The target is a DUF2750 domain-containing protein from Bacteroidota, possibly one domain of a longer chain.

Target sequence: MSEFFDQFFFDKAPIYSIIIEDDGRVAYAYLLKNGDIVSDVWLYNQLEAPINSEWKKSDMPFLNPQKFLQDVSILPILDLNEVNIKWINSEFNKLLFADIYIREKFIARLKEGLKPGWSAIVKLDGPLAKIM

The starting design is an 82-residue minibinder: MSRRGRRLTYRERIIFSPFVVRVKNALRGLLQEYGVPEDEIDRVLDSLAREAEEHPGDQPKIYRIGEEIIEEYRRRAERRRQ

Here is the predicted structure of the unmutated complex.
Amino acid sequence: MSEFFDQFFFDKAPIYSIIIEDDGRVAYAYLLKNGDIVSDVWLYNQLEAPINSEWKKSDMPFLNPQKFLQDVSILPILDLNEVNIKWINSEFNKLLFADIYIREKFIARLKEGLKPGWSAIVKLDGPLAKIM
Amino acid sequence: MSRRGRRLTYRERIIFSPFVVRVKNALRGLLQEYGVPEDEIDRVLDSLAREAEEHPGDQPKIYRIGEEIIEEYRRRAERRRQ
């Protein structure tokens, strides 16, 4: 099982950053502003998607259940060079969106105040991600 | 320190904030399964977020609040089935 953890700062306004964490089971992204998480989104399951929801303390962070997923597989992140963040900002460096690409495929979008963010690989809105 | 746990260092925040997110995600998933309207879910999660701001770093308290919410809504859902 591969794990991944890294933090990606927005150069123009470094109070904004994204943490991507894969614990060997599932990967999530968190948008931070001044060290506070202001948005989050599921990225992919490493393990097979469960059929039933598993919303228990022992199962945190959760795998996204099968019913929410498109029929698309994403290989786990192995190298930080596989991740690119597209920071979309206003004229005054106010962050509007942060878009996450893994191996040049658009995977997810985060916006301050929206929890959860959007995923390009889900087919239903759920508690972990909304349809892009 | 007279205000222990009230002001978190950066490192403490990056531990505590993901924990709060995990609790909120659990609540959202369970409340959706119990049929709670999304606007009510949002109000519950906002209330939890405010508790987290008032008790920075206090993971046991935030978890207990989450468990109490889950139990209350589980009871409501069971009453509707009876």

The site on the target combines strand residues, including Y30, D36, I37 and D40, with loops carrying W55, K57, M60, F62, K115 and P127. The binder starts out meeting it mostly through helix 1, with Y63 reaching in from helix 3. All structures and binding effects here are computed predictions, not measurements. Mutations are always in the binder, and each step is compared with the current lead, the best design so far.

## Step 1: N25H/R28W

Does predicted binding go down after N25H/R28W? Yes, it goes down. In the starting design, these helix 1 residues rest against a target loop, N25 on L128 and R28 on P127. The variant cannot be placed reliably. Two rings may fit poorly here, but neither mutation can be blamed alone, and both are dropped.

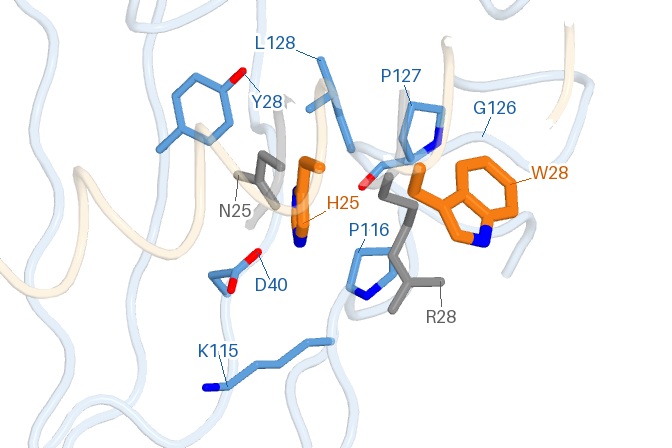
N25H/R28W near target D40, K115, P127 and L128, with old side chains gray, new ones orange and target residues blue. These views use one predicted model apiece and draw its polar contacts as dashes; some don't hold up in repeat predictions, and the text doesn't count them.

## Step 2: G29N/Y63D

Does G29N/Y63D make the modelled association less stable? Yes, it becomes less stable. G29 in helix 1 only grazes target W55 and P127, while Y63 lies against target K57. Crowding at 29 or losing the ring at 63 could be responsible, but the variant has no dependable placement to inspect. The starting design stays.

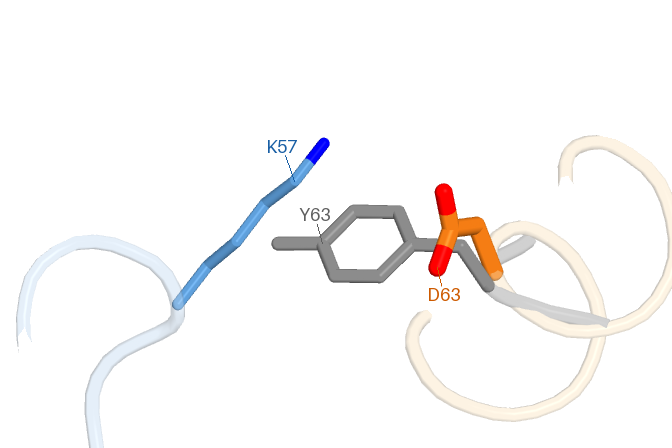
Y63D beside target K57, with the variant laid onto the earlier design's pose.

## Step 3: K24F

Does K24F compromise predicted binding relative to the current lead? Yes, it does. K24 in helix 1 sits near target K115, so removing one of two like charges might seem helpful. Yet the phenylalanine variant finds no clear binding position, and the contacts do not explain why. K24 stays.

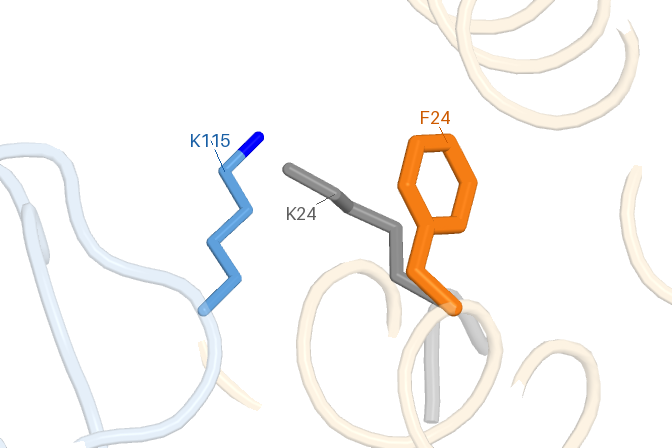
K24F beside target K115.

## Step 4: A26Q

Is the A26Q variant expected to bind less or more avidly than the current lead? More avidly. A26 in helix 1 touches target F62. Glutamine keeps that contact, reaches target W55 and hydrogen-bonds to the backbone of E54, which plausibly anchors this loop.

The binder also shifts. Its F19 now meets target M60, R22 meets Y28 and V23 meets W55, while its E33 loses a hydrogen bond to W55. A26Q is carried forward.

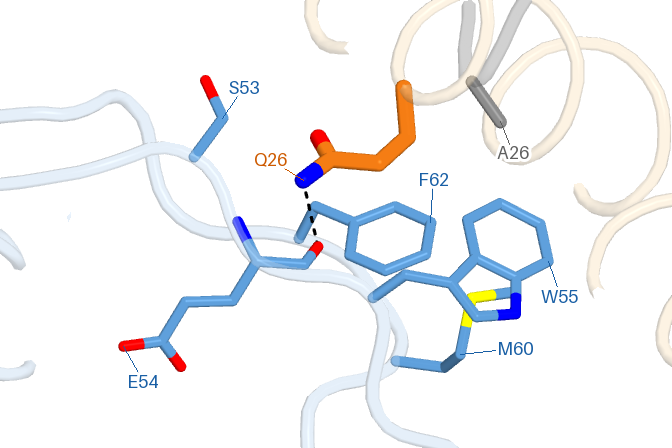
A26Q among target S53, E54, W55, M60 and F62.

## Step 5: R28Y

After R28Y, does computed binding fall? Yes, sharply. In the current lead, R28 of helix 1 has no lasting contact with the target, yet tyrosine leaves the binder's placement uncertain. The contacts do not account for so large a loss. R28 stays.

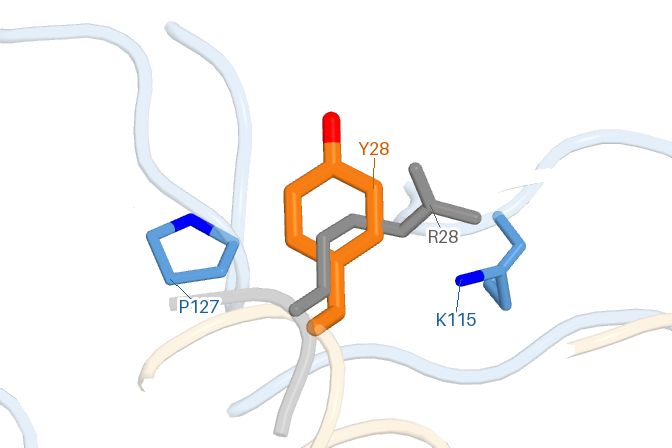
R28Y near target K115 and P127.

## Step 6: R22P/Y63F

Does R22P/Y63F destabilize the predicted complex? Yes, greatly. Binder R22 forms a salt bridge with target E21, hydrogen-bonds to Y30 and leans on Y28 and P61. Binder Y63 lies along target W55, K56, K57 and M60, making hydrogen bonds to that loop.

The variant yields no trustworthy arrangement. Proline removes the arginine side chain and tends to break helices, so it is the likelier cause within helix 1, though this pair cannot prove it. Neither mutation is kept.

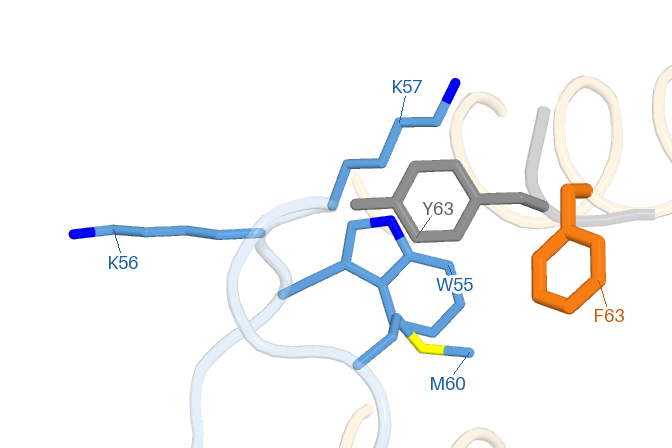
Y63F laid onto the earlier design's pose, beside target W55, K56, K57 and M60.

## Step 7: Y10V/N25Q

Does Y10V/N25Q compromise modelled binding? Yes, severely. Both helix 1 residues make hydrogen bonds in the current lead, Y10 to target Q7 and N25 to target D40. Valine cannot make the first, and the longer glutamine may misalign the second. With the variant's position unresolved, their effects remain uncertain. Both are dropped.

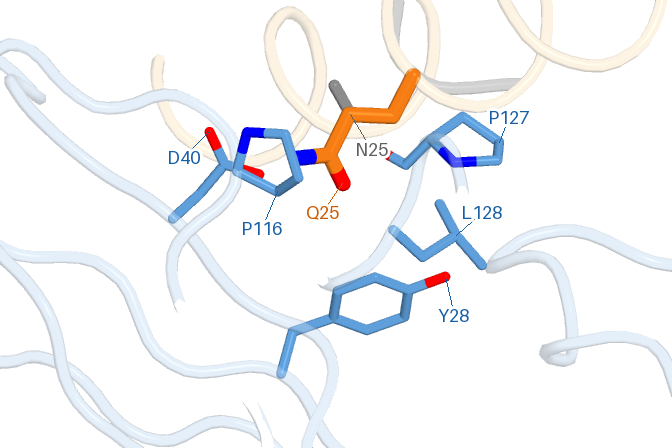
N25Q laid onto the earlier design's pose, near target Y28, D40, P127 and L128.

## Step 8: P60E/I70V

Is the P60E/I70V variant predicted to bind less or more avidly? More avidly. In helix 3, P60 has no consistent partner, whereas glutamate forms a salt bridge with target K57. Position 70 touches target W55 as either isoleucine or the smaller valine. The new charge pair is an appealing explanation, but it is not tested alone. Both mutations join the current lead.

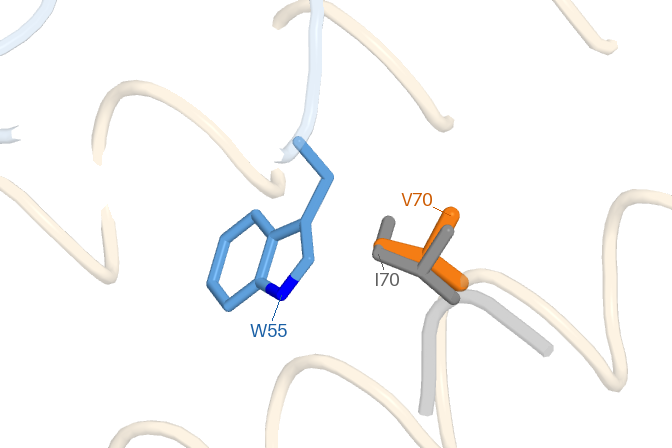
I70V beside target W55.

## Step 9: P18M/N25R

Does predicted binding drop after P18M/N25R? No, it rises a great deal. Binder P18 touches target Y30 and I37, and the longer methionine extends across the strands to I19 and E21 as well. At 25, arginine turns a hydrogen bond with target D40 into a salt bridge and rests on K115 and P127 instead of L128.

Binder R22 also pairs with target D40. Binder Y10 trades target Q7 for G35, I14 trades I19 for L32, and V21 leaves Y30. Fuller packing, charge pairing and removing a proline from helix 1 may all contribute. Both mutations are carried forward.

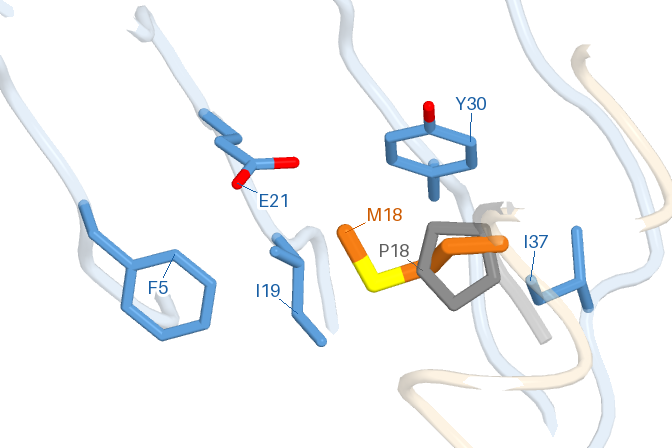
P18M among target F5, I19, E21, Y30 and I37.

## Step 10: Q26F/Y63D

Does Q26F/Y63D make the computed association less stable? Yes, much less stable. Phenylalanine at 26 touches more of the target's W55 loop but gives up the hydrogen bond to the E54 backbone. Aspartate at 63 retains only target K57, losing W55, K56 and M60.

Binder E67 leaves target W55 for a salt bridge with K57, and binder R22 switches from D40 to E21. The new contacts apparently cannot replace what is lost, and neither mutation is kept.

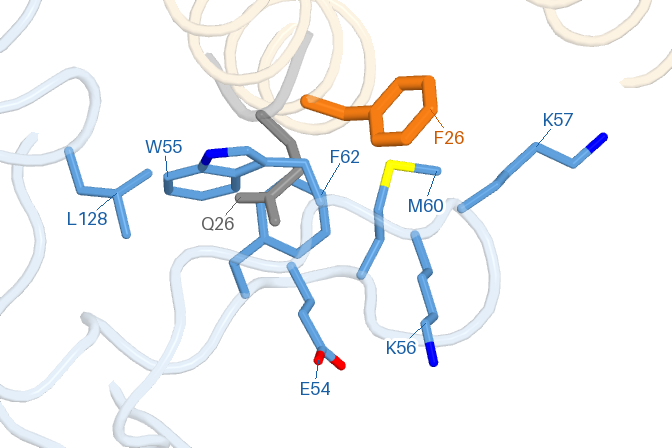
Q26F among target E54, W55, K56, K57, M60 and F62.

## Step 11: V23I/Q32E

Does V23I/Q32E compromise predicted binding? No, it roughly matches the current lead. In helix 1, isoleucine at 23 meets target W55 and M60 just as valine does. Q32 only brushes target P127, and glutamate finds no regular partner. Little changes at the interface, and the pair is not adopted.

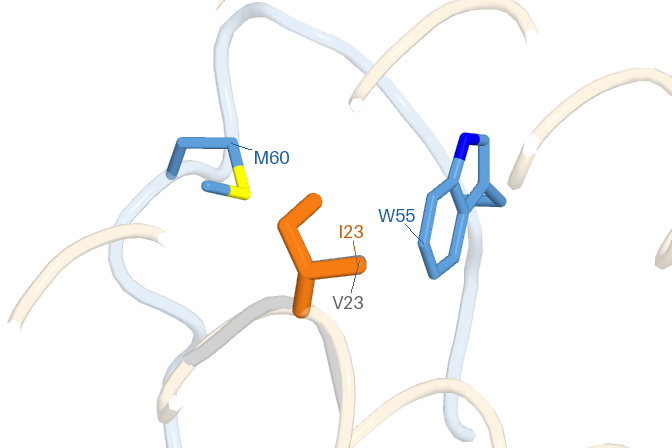
V23I beside target W55 and M60.

## Step 12: Y63F

Is the Y63F variant expected to bind less or more avidly? About equally. Phenylalanine keeps the ring against target W55, K56, K57 and M60. The hydrogen bond to the K57 backbone goes, a backbone hydrogen bond to W55 appears, and binder V21 regains target Y30.

The hydroxyl thus seems dispensable, which points toward R22P in step 6, although the lead has changed since then. Y63 stays.

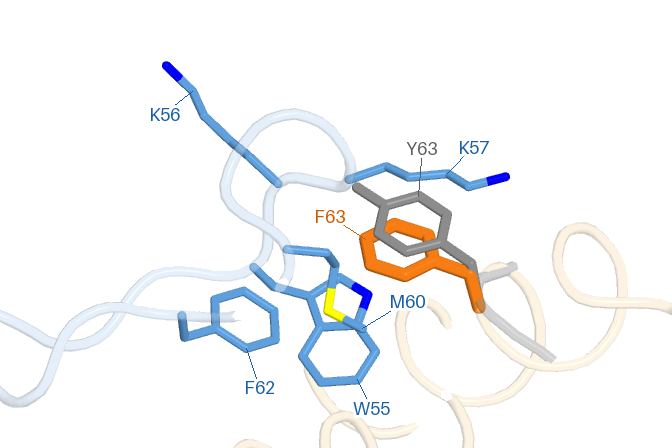
Y63F among target W55, K56, K57, M60 and F62.

## Step 13: H55N

Does modelled binding go down after H55N? No, it stays about level. This position is in a binder loop, where neither histidine nor asparagine holds a contact with the target. Binder V21 picks up target Y30 without evident benefit. The current lead is unchanged.

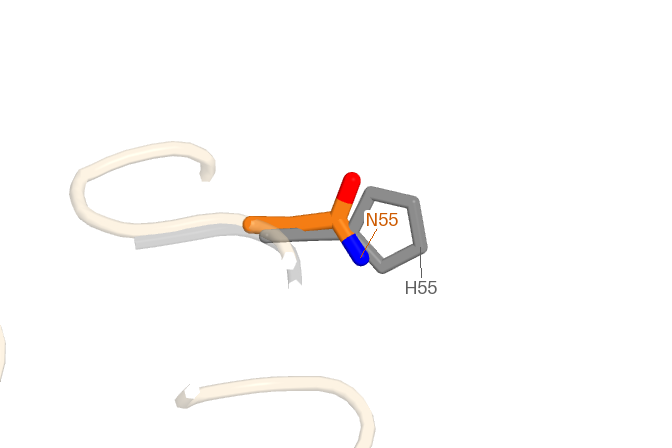
H55N, with no target residue close enough to be drawn.

## Step 14: R25I

Does R25I make the predicted association less stable? Yes, it does. Isoleucine touches target P127 and L128 but loses the D40 salt bridge and the K115 contact. This single mutation suggests that nonpolar packing cannot replace arginine's charge and reach.

Elsewhere, binder Y10, M18 and R22 lose packing against target G35, I19 and Y30 respectively, while V21 gains Y30 and R22 pairs with E21. R25 stays.

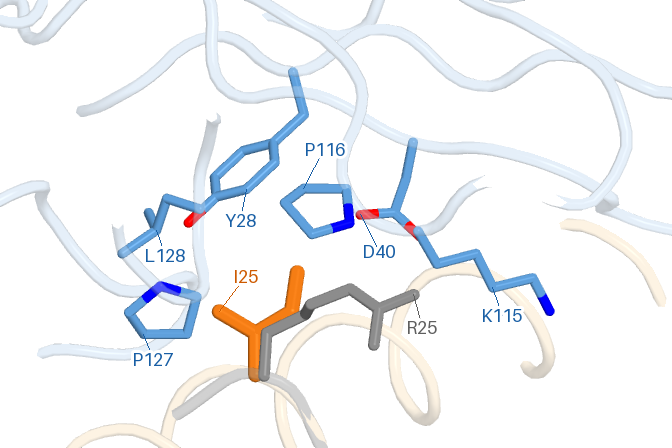
R25I among target D40, K115, P127 and L128.

## Step 15: K61L/Y63F

Does K61L/Y63F compromise computed binding? No, it is about the same. Position 61 of helix 3 does not engage the target as lysine or leucine. F63 again covers target W55, K56, K57 and M60, this time without a hydrogen bond, supporting the idea that the ring matters most. Neither mutation is adopted.

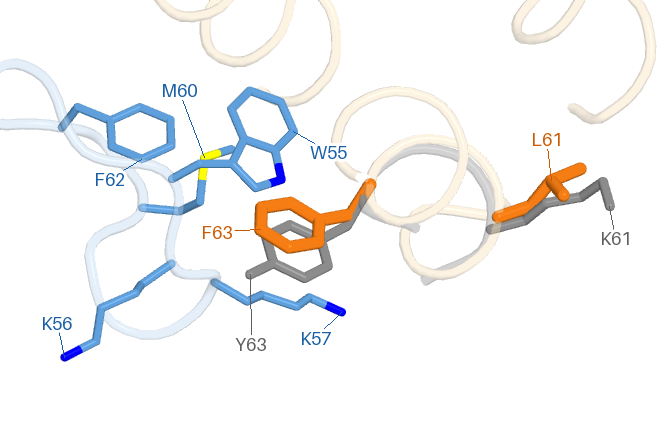
K61L/Y63F with target W55, K56, K57, M60 and F62.

## Step 16: R25K/Y63N

Is the R25K/Y63N variant predicted to bind less or more avidly? Far less avidly. Lysine preserves the salt bridge to target D40 but touches L128 instead of K115 and P127. Asparagine at 63 loses hold of the target's W55 loop, and binder R22 moves from target D40 to E21. The missing ring is a likely cause, though lysine may share the blame. Both are dropped.

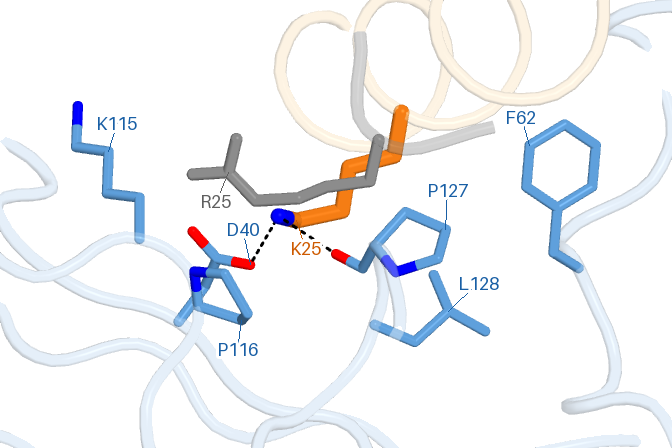
R25K among target D40, K115, P127 and L128.

## Step 17: E68A

After E68A, does predicted binding decline? No, it stays about level. Neither glutamate nor alanine at this helix 3 position has a steady partner on the target, which probably explains why the charge can go. The current lead stands.

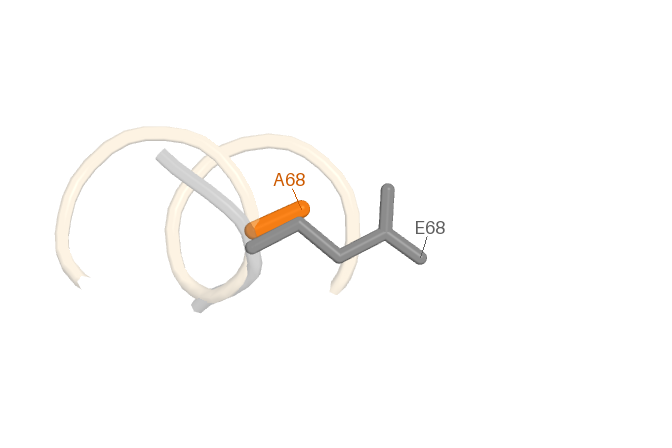
E68A, with no target residue near enough to be drawn.

## Step 18: M18K/V21F

Does M18K/V21F make the modelled complex less stable? Yes, it does. Lysine at 18 gains a salt bridge with target E21 and keeps Y30, but loses I19 and I37. Nearby in helix 1, phenylalanine at 21 keeps valine's contacts with target I37 and D40 and adds K115.

Binder R28 and L30 gain target P127 and E54 respectively, while I14 loses L32. The strand patch may prefer nonpolar cover to a charge pair, or F21 may be too bulky. Neither is kept.

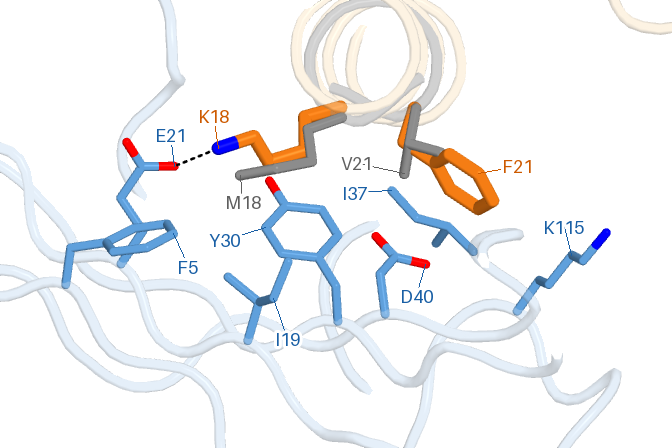
M18K/V21F among target I19, E21, Y30, I37, D40 and K115.

## Step 19: R25K/L27E

Does R25K/L27E compromise predicted binding? Yes, severely. In the current lead, R25 pairs with target D40, and L27 of helix 1 sits against target W55. The variant has no reliable binding geometry. A charged glutamate probably suits the tryptophan ring poorly, but its effect cannot be separated from that of R25K. Both are dropped.

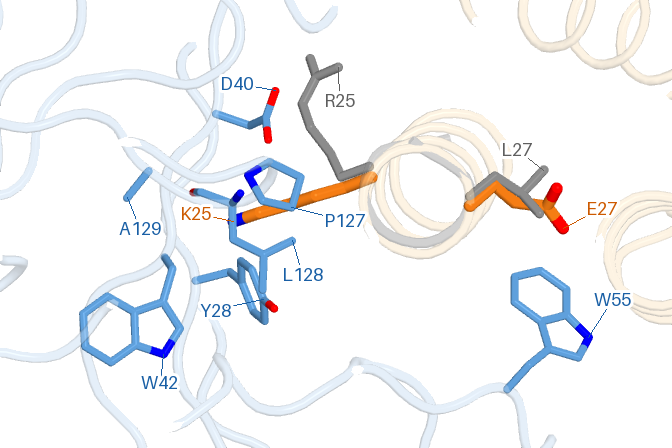
R25K/L27E laid onto the earlier design's pose, near target D40, W55, P127 and L128.

## The resulting design

The best design overall comes from step 9 and carries P18M/N25R/A26Q/P60E/I70V. It is predicted to bind far better than the start, with a confidently modelled interface.

Final sequence: MSRRGRRLTYRERIIFSMFVVRVKRQLRGLLQEYGVPEDEIDRVLDSLAREAEEHPGDQEKIYRIGEEIVEEYRRRAERRRQ

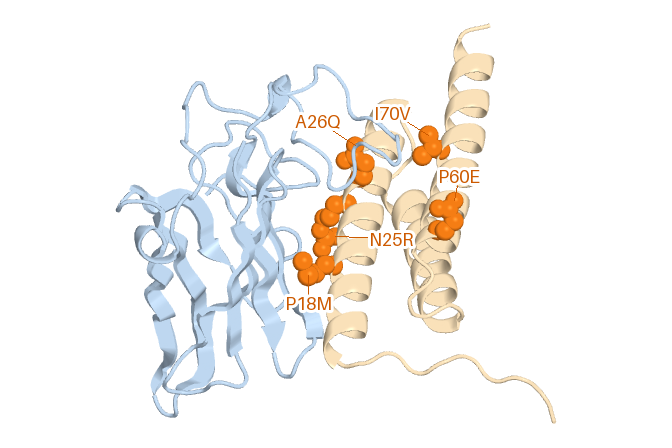
The whole final complex, with the target pale blue, the binder pale orange and side chains that differ from the start as orange spheres.

## What this target wants

Along the target's strands, the predictions favor a long nonpolar side chain at binder position 18, covering I19, Y30 and I37, and arginines at 22 and 25, pairing with D40.

At the target's W55 loop, they favor glutamine at binder position 26 to reach the E54 backbone, and an aromatic ring at 63, either tyrosine or phenylalanine. Binder V23, L27, L30 and V70 give W55 nonpolar surroundings. Glutamate at 60 complements target K57, though its benefit appears only together with I70V.

The predictions disfavor isoleucine at 25, phenylalanine at 24 and tyrosine at 28. Paired mutations also argue, less directly, against small polar residues at 63, proline at 22 and charges at 18 or 27. The changes tried at binder positions 55, 61 and 68, which lack target partners, bring no predicted gain.